Researcher: The site on the bacterial ribosomal silencing factor RsfS combines aromatic and aliphatic side chains with acidic ones. How does a nanobody cover the oily surface while accommodating those charges?

The target is: MEGAILARRIVDLLADRQAEDILLLDIGKVTLFADYFVIASAETTRQMRALCDALDSELAKDGITPYGREGEPDSGWILLDLGDVIVHIFAPDERNFYDLEGLYRAATPVVRIQ

The starting nanobody is: QVQLQESGGGLVQPGGSLRLSCAASGRLFGLYAMGWFRQAPGKGREFVASINPSGSRIDYTDSVKGRFTISRDNAKNTMYLQMNNLKPEDTATYYCARLRGGRREFREEDVDHWGQGTQVTVSS

A model of the two together, with the target as the first chain:
């Protein structure tokens, strides 16, 4: 399924919660470990924490248990490994430093919400 | 579950060269910033070099600029440190490190996984 559906739902959730510069990338043709990245920015630690809490709540409703979760809101980068979908929430400086969009520029952008 | 293993250390004369490698386990290697630290006898670990996931952002400590080159091959889950024009003060145990955060100058507290270390000795 369900990766494309899950990724879209995560994009919608992040947009509803005012995350910035949301990008859904189809990376399945450029990597072997996932099908989609969802990348978004949060301007503050408080906003990042709120986005993480909203994601946790939405995933719980669907009975989805993440494969892993790394980072804390004050570290500027949260990685949520859902298997086929990997969610990245960055503070702006960290997003520029990690430059995952540049690393995977051969991937197909599916959605961009600024 | 992440394991980091350094190799390539050894004894070398001043002015010589060595290439260190760091083999990483884990499927997400390409998403992380990586770095090299070193520890001389009786001293703390000090930052040497860092590289972001794409290799577009690289930083070095001042004493190695122009002599050391950090690089990575994400397809091989491997990071490298090419060390040229080695000096006796470069003698240390060199550690591979997986990094968190987006600092330009990383510190020990920014490392979430360390390698076991490889010895580099520069002596005549």
């Amino acid at each position: 399924m369900e990766g494309a559906i899950l990724a879209r739902r995560i994009v919608d959730l992040l947009a509803d919660r005012q995350a910035e510069d949301i990008l859904l990338l189809d990376i399945g043709k450029v990597t072997l470990f996932a099908d989609y990245f969802v990348i978004a920015s949060a301007e503050t630690t408080r906003q990042m924490r709120a986005l993480c809490d909203a994601l946790d709540s939405e995933l719980a409703k669907d009975g989805i248990t993440p494969y892993g979760r790394e980072g804390e809101p004050d570290s500027g980068w949260i990685l949520l490994d859902l298997g086929d979908v990997i969610v990245h929430i960055f503070a702006p400086d960290e997003r520029n430093f990690y430059d995952l969009e540049g690393l995977y520029r051969a991937a197909t952008p599916v959605v961009r919400i600024q | 579950q992440v394991q980091l293993q350094e190799s390539g250390g050894g004894l070398v004369q001043p002015g010589g060269s060595l290439r260190l490698s760091c083999a990483a386990s884990g499927r997400l290697f390409g998403l992380y910033a990586m770095g090299w630290f070193r520890q001389a006898p009786g001293k703390g670990r000090e930052f040497v070099a860092s590289i972001n996931p794409s290799g577009s952002r690289i930083d070095y400590t001042d004493s190695v600029k122009g002599r050391f080159t950090i690089s990575r091959d994400n397809a091989k889950n491997t990071m490298y440190l090419q060390m040229n024009n080695l000096k006796p003060e470069d003698t240390a145990t060199y550690y591979c490190a997986r990094l968190r955060g987006g600092r330009r100058e990383f510190r020990e507290e920014d490392v979430d996984h360390w390698g076991q270390g490889t010895q580099v000795t520069v002596s005549s």

Modeller: All structures and outcomes here are computed predictions, with nothing measured in a lab. Numbering runs sequentially along each chain, without an antibody scheme. Initially, the binder's CDR1 lies against the target's Phe33 and strand residues including Phe37, Trp77 and Leu79. CDR2 meets a helical stretch carrying Phe97, Tyr98, Leu100 and Leu103, and CDR3 reaches both regions. Each variant is compared with the best design so far.

Researcher: What does Gly101→Phe do in CDR3?

Modeller: It is predicted to impair binding. Glycine's backbone hydrogen-bonds to the target's Tyr98. Phenylalanine instead lies against target Glu70, Gly71, Trp77 and Leu79, and the binder's Arg103 takes over the Tyr98 bond. Binder residues 31 to 33 each lose an aromatic contact, suggesting that making room for the ring disturbs CDR1.

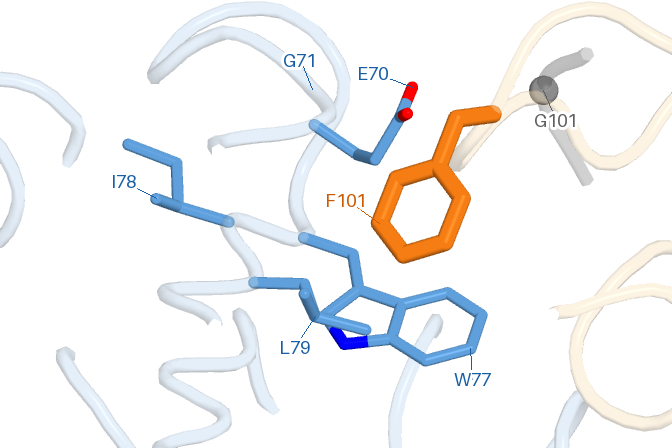
Gly101→Phe near target Glu70, Trp77 and Leu79, with the old binder overlaid on the new pose; the old side chain is gray, the new orange and target residues blue. Here and below, any dashes link polar atoms that lie close in one sampled model; the description keeps to bonds found in a majority of the models.

Researcher: And Arg57→Pro in CDR2?

Modeller: This is predicted to impair binding severely. Arginine rests against the target's Phe97, whereas proline makes no lasting contact, and several CDR1 contacts disappear too. Proline's restricted backbone may distort the loop.

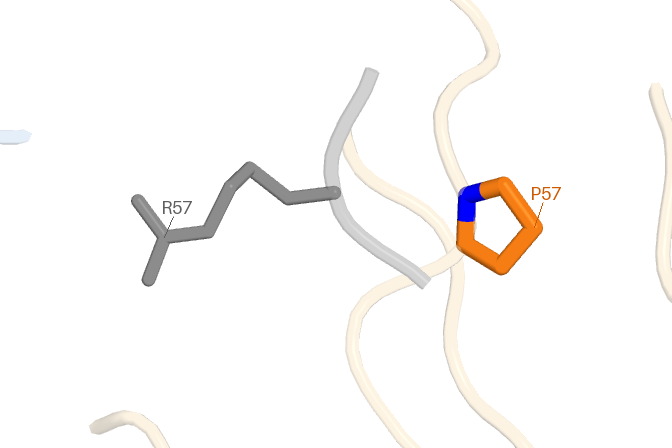
Arg57→Pro, with the old binder overlaid on the new pose and no target residue close enough to draw.

Researcher: What about Leu31→Val in CDR1?

Modeller: The mutation is predicted to improve binding, and it is carried forward. Leucine touches the target's Phe33, Phe37, Trp77, Leu100 and Tyr104. Valine gives up Phe33 and Tyr104 but adds His88, while the binder's Leu28 gains target Ile86. The shorter side chain may let the loop settle more snugly.

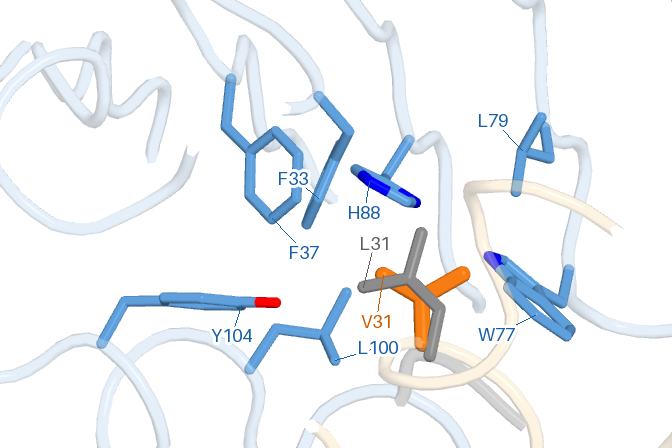
Leu31→Val among target residues including Phe37, Trp77, His88 and Leu100.

Researcher: How does Val31→Tyr fare?

Modeller: It is predicted to impair binding greatly, and no reliable bound arrangement emerges. A large ring with a polar tip probably cannot fit where valine nestles among the target's Phe37, Trp77, His88 and Leu100.

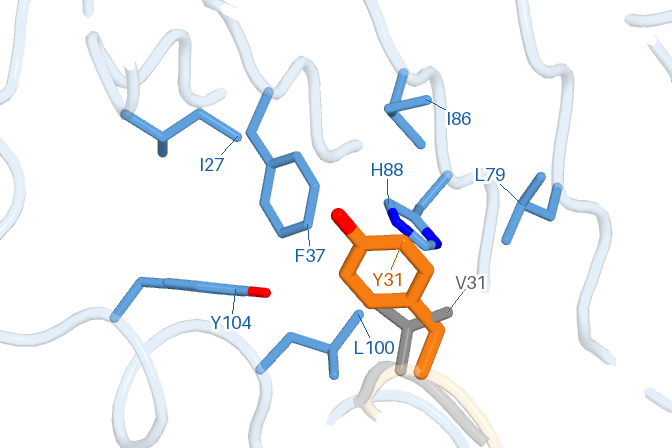
Val31→Tyr with target residues including Phe37, Leu79, His88 and Leu100.

Researcher: What happens next door with Gly30→Ala?

Modeller: Alanine is predicted to improve binding and joins Val31 in the best design so far. Glycine only grazes the target's Leu103, and alanine brushes Leu103 and Tyr104. Such faint contacts explain little, though alanine may steady CDR1 by limiting backbone freedom.

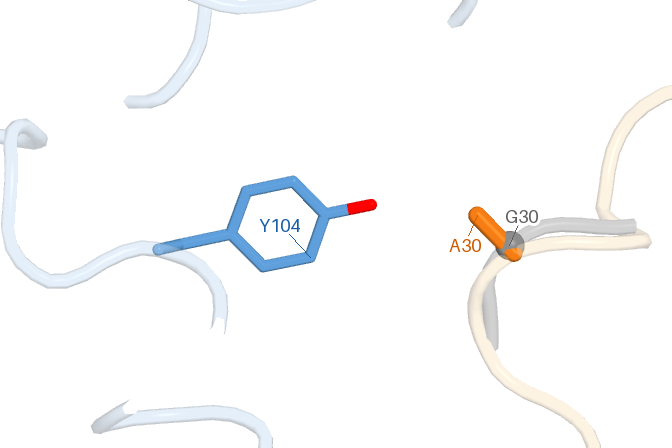
Gly30→Ala beside target Tyr104.

Researcher: And Tyr32→Phe, also in CDR1?

Modeller: Predicted binding is about unchanged, so tyrosine stays. It hydrogen-bonds to the target's Glu70 and lies against Trp77 and Leu79. Phenylalanine loses the bond and Leu79 but still touches Glu70 and Trp77, so the hydroxyl seems dispensable.

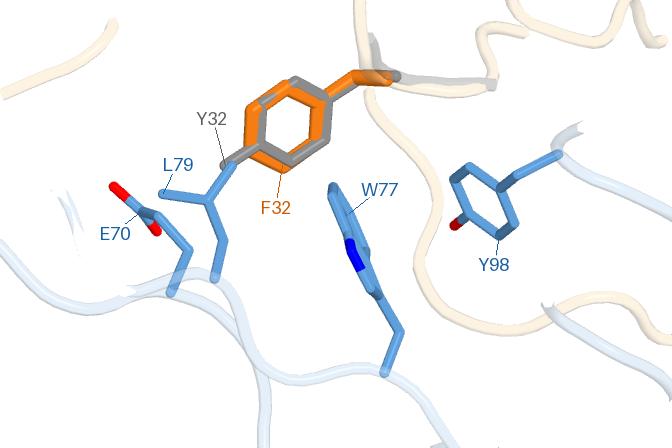
Tyr32→Phe with target Glu70, Trp77, Leu79 and Tyr98.

Researcher: What does Asn52→Gln do in CDR2?

Modeller: It is predicted to impair binding sharply. Both amides touch the target's Phe97 and hydrogen-bond to its backbone. However, the binder's Ser54 loses target Leu103, and its Arg27 no longer rests against target Phe33. Keeping the same bond with a longer side chain may push the binder out of position.

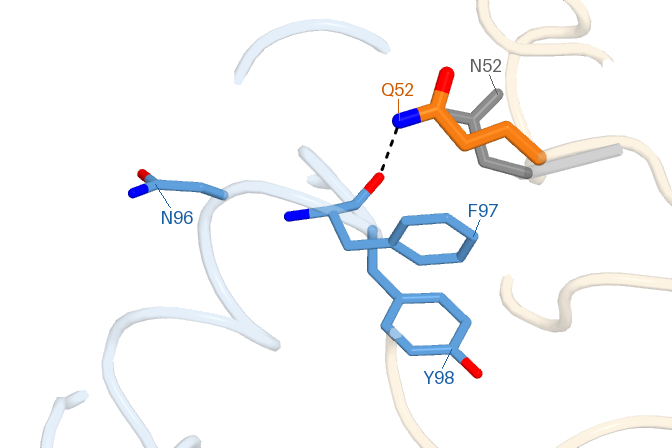
Asn52→Gln beside target Asn96, Phe97 and Tyr98.

Researcher: Back in CDR1, what about Ala30→Val?

Modeller: It makes little difference to predicted binding, and alanine remains. Valine exchanges light touches on the target's Leu103 and Tyr104 for contact with Phe33, and the binder's Arg100 gains target Glu70. These additions bring no evident benefit.

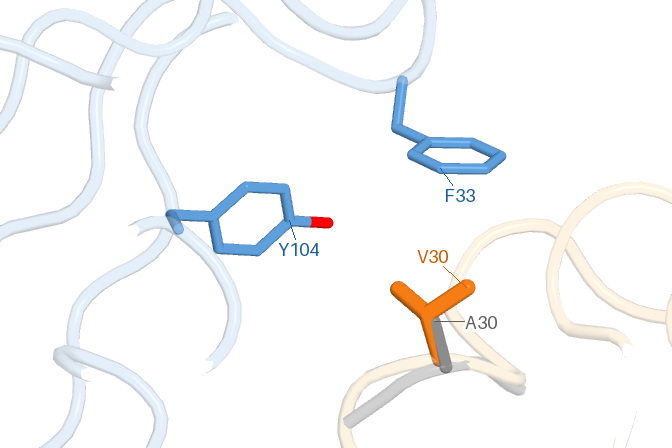
Ala30→Val with target Phe33 and Tyr104.

Researcher: How about Gly102→Ala in CDR3?

Modeller: This one is predicted to improve binding, so the best design so far now carries Ala30, Val31 and Ala102. Glycine scarcely reaches the target's Glu94 and Phe97, while alanine sits against both. Its methyl group plausibly fills a small gap beside the helix.

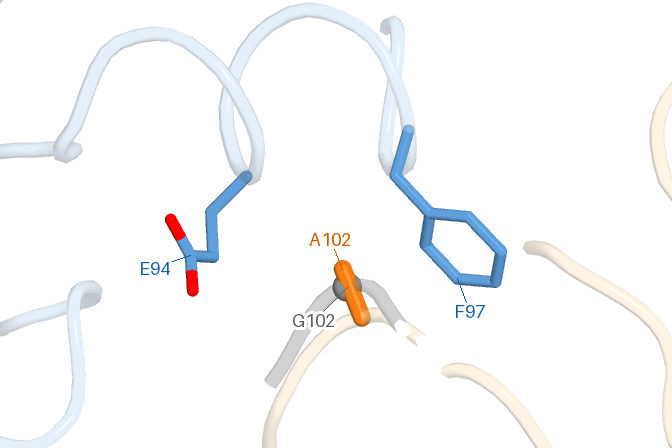
Gly102→Ala beside target Glu94 and Phe97.

Researcher: What comes of Val31→Phe?

Modeller: Phenylalanine is predicted to impair binding heavily. It keeps valine's partners and adds the target's Phe33, Leu79, Ile86 and Tyr104. Yet the binder's Leu28 loses target Phe33, its Tyr32 loses Leu79, and its Arg100 loses a hydrogen bond to the Trp77 backbone. As with tyrosine, bulk is the likely problem: the ring appears to gain contacts by displacing its neighbours.

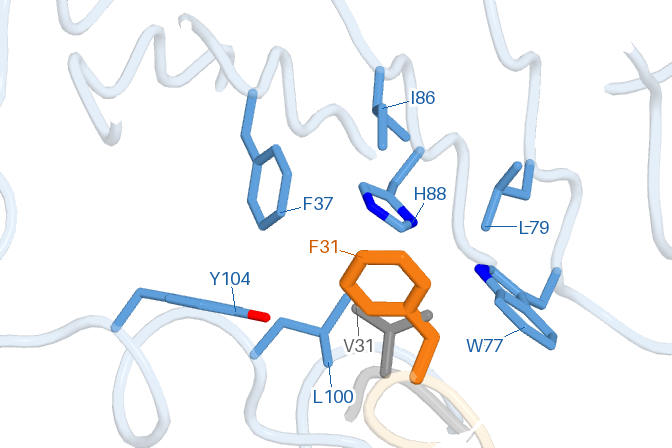
Val31→Phe among target residues including Phe37, Trp77, Ile86 and His88.

Researcher: And Asp112→Tyr in CDR3?

Modeller: Predicted binding stays about level, and the mutation is not kept. Aspartate sits near the target's Glu70, a like charge. Tyrosine removes that pairing, touches target Gly71 and hydrogen-bonds to Ser75. But the binder's Val31 loses its contact with target Trp77, and its Arg100 loses the backbone bond there, so gains and losses may cancel.

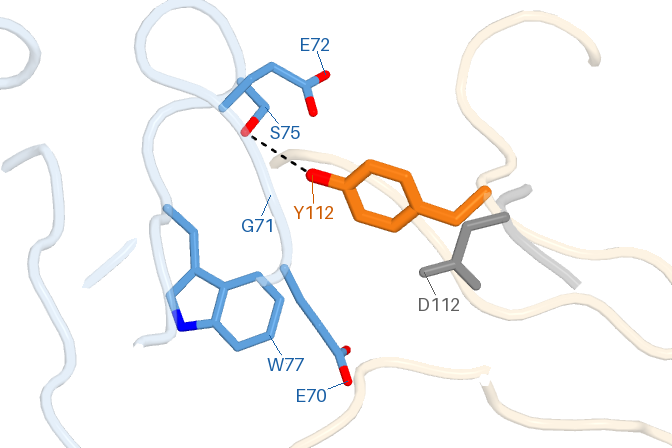
Asp112→Tyr near target Glu70, Gly71 and Ser75.

Researcher: What does Tyr32→Leu do?

Modeller: It is predicted to impair binding. Leucine keeps the target's Trp77 but loses Glu70 and Leu79. The binder's Arg100 and Gly101 also lose their hydrogen bonds to target Trp77 and Tyr98. Since phenylalanine is tolerated, the missing ring probably matters more than the missing hydroxyl.

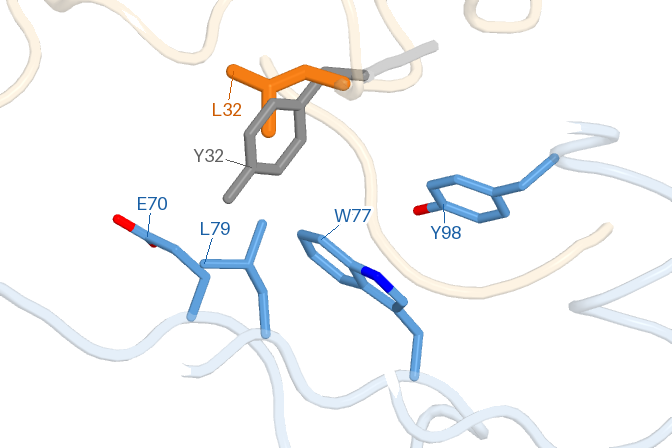
Tyr32→Leu with target Glu70, Trp77, Leu79 and Tyr98.

Researcher: What about Pro53→Asp in CDR2?

Modeller: Aspartate is predicted to impair binding. Proline lies against the target's Tyr98 and Leu100, while aspartate keeps Tyr98 and trades Leu100 for Leu103. A polar group probably suits this oily patch poorly, and the loop also loses proline's rigidity.

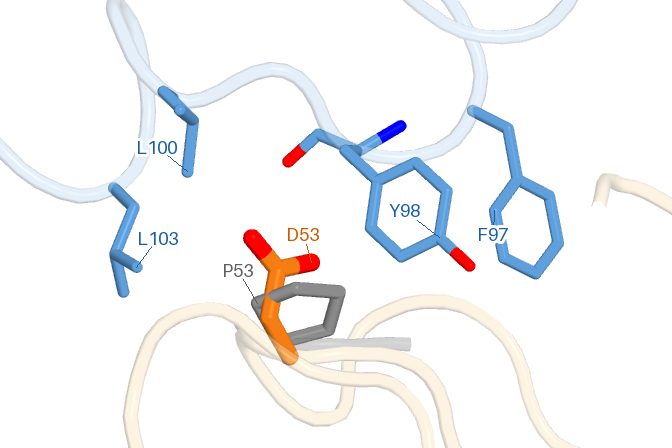
Pro53→Asp near target Tyr98, Leu100 and Leu103.

Researcher: How does Leu28→Trp fare in CDR1?

Modeller: Binding is predicted to stay much the same, so leucine is retained. Tryptophan keeps its contacts with the target's Phe33 and Leu79, reaches Asp81 and Ile86, and hydrogen-bonds to Glu70. Meanwhile the binder's Arg27 stops resting on target Phe33 and loses a bond to the Gly83 backbone, perhaps offsetting the gain.

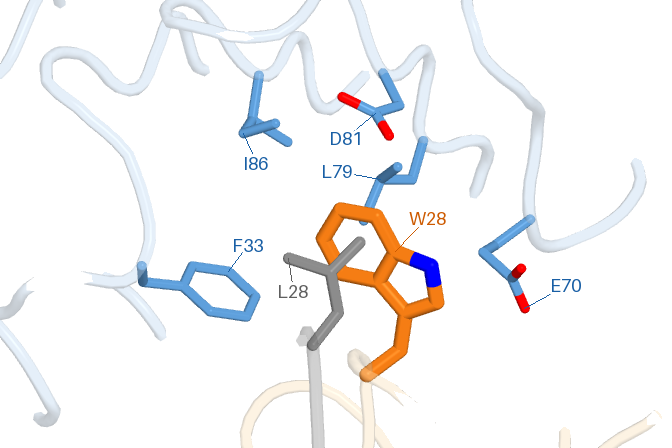
Leu28→Trp with target Phe33, Glu70, Leu79, Asp81 and Ile86.

Researcher: And Tyr32→Ile?

Modeller: The variant is predicted to impair binding. Like leucine, isoleucine holds only the target's Trp77, and the binder's Val31 and Arg100 lose their contacts with that residue. A flat ring seems to support this region in a way that branched aliphatic side chains do not.

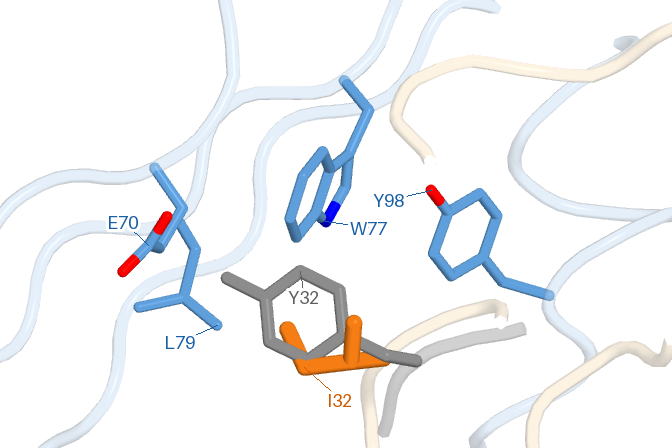
Tyr32→Ile with target Glu70, Trp77, Leu79 and Tyr98.

Researcher: What happens with Pro53→Asn?

Modeller: It is predicted to impair binding drastically. Asparagine hydrogen-bonds to the backbone of the target's Tyr98 but, like aspartate, trades Leu100 for Leu103. The binder's Val31 loses target His88, and its Ser54 loses Leu103. Asparagine is neutral, so charge alone cannot explain this position; proline's shape and rigidity are likelier to matter.

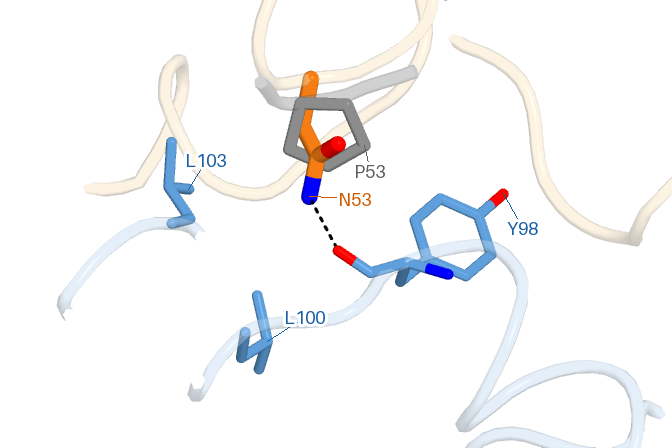
Pro53→Asn beside target Tyr98, Leu100 and Leu103.

Researcher: What about Leu99→Asp in CDR3?

Modeller: This is predicted to impair binding. Either side chain only skims the target's Tyr98, but the binder's Gly101 loses its bond to Tyr98 and its Phe106 loses target Phe97. The effect looks indirect, with leucine perhaps supporting the shape of CDR3.

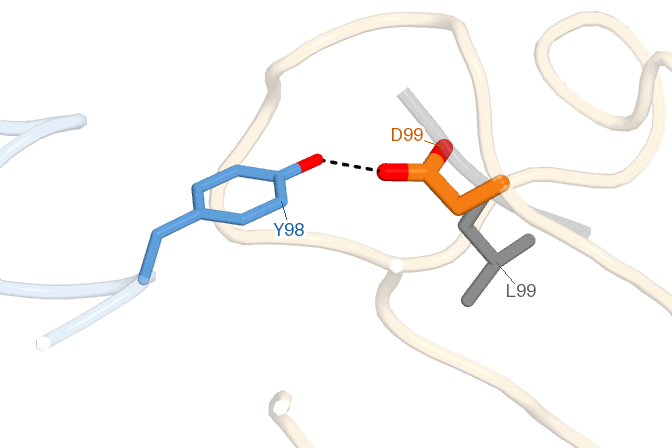
Leu99→Asp near target Tyr98.

Researcher: And Pro53→Trp?

Modeller: Tryptophan is predicted to impair binding severely, leaving no trustworthy pose from which to read contacts. It is probably too large for proline's place against the target's Tyr98 and Leu100, so hydrophobicity alone seems insufficient.

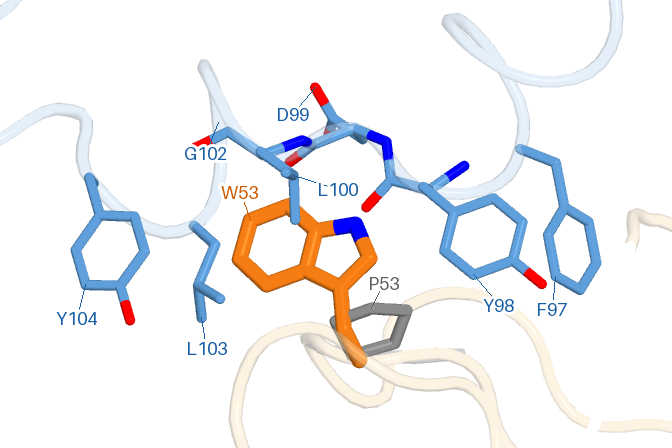
Pro53→Trp, overlaid on the earlier design's pose, with target residues including Tyr98, Leu100 and Leu103.

Researcher: What does Val31→Lys do?

Modeller: It is predicted to impair binding greatly, and the binder has no dependable placement. Lysine would put a long, charged side chain among the target's Phe37, Trp77, His88 and Leu100, where shedding water is likely to be costly.

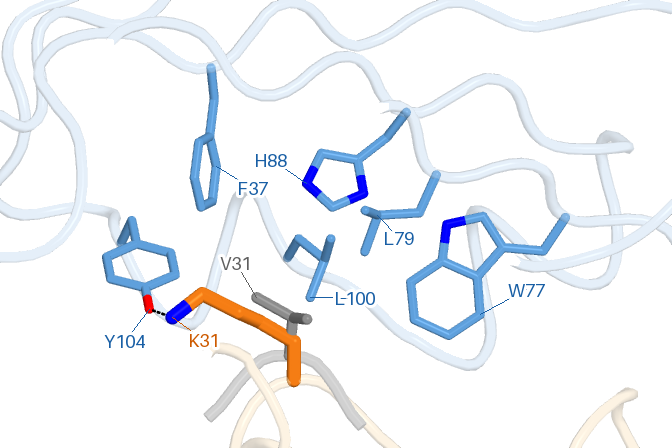
Val31→Lys with target residues including Phe37, Trp77, His88 and Leu100.

Researcher: Which design comes out best overall?

Modeller: The one carrying Gly30→Ala/Leu31→Val/Gly102→Ala. It is predicted to bind far better than the starting nanobody, with a confidently modelled interface.

Its sequence is: QVQLQESGGGLVQPGGSLRLSCAASGRLFAVYAMGWFRQAPGKGREFVASINPSGSRIDYTDSVKGRFTISRDNAKNTMYLQMNNLKPEDTATYYCARLRGARREFREEDVDHWGQGTQVTVSS

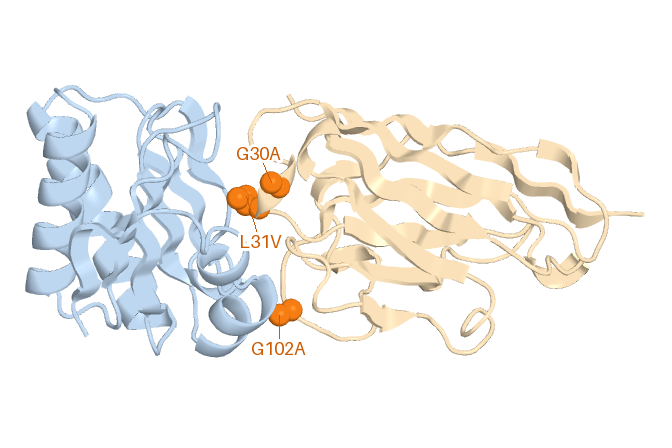
The final complex, with the target pale blue, the binder pale orange and side chains that differ from the start as orange spheres.

Researcher: So what does this target want from a binder?

Modeller: The predictions favor closely fitted side chains. In CDR1, that means compact, hydrophobic valine at 31 against the target's Phe37, Trp77, His88 and Leu100, an aromatic ring at 32 against Trp77, and alanine or valine at 30. Along the target's helix, they favor the binder's Asn52, Pro53 and Arg57, with glycine at 101 and alanine at 102, and Leu99 as a likely loop support. The binder's Arg27 and Arg98 form salt bridges with target Asp81 and Glu70, and its Arg100 hydrogen-bonds to Ser75 and the Trp77 backbone, though these arginines are untested by mutation.

The predictions disfavor rings or lysine at binder position 31, branched aliphatics at 32, a longer amide at 52, polar or bulky replacements at 53, proline at 57, aspartate at 99 and phenylalanine at 101. Extra contacts, as at 28 and 112, offer little predicted gain when neighbouring residues lose theirs.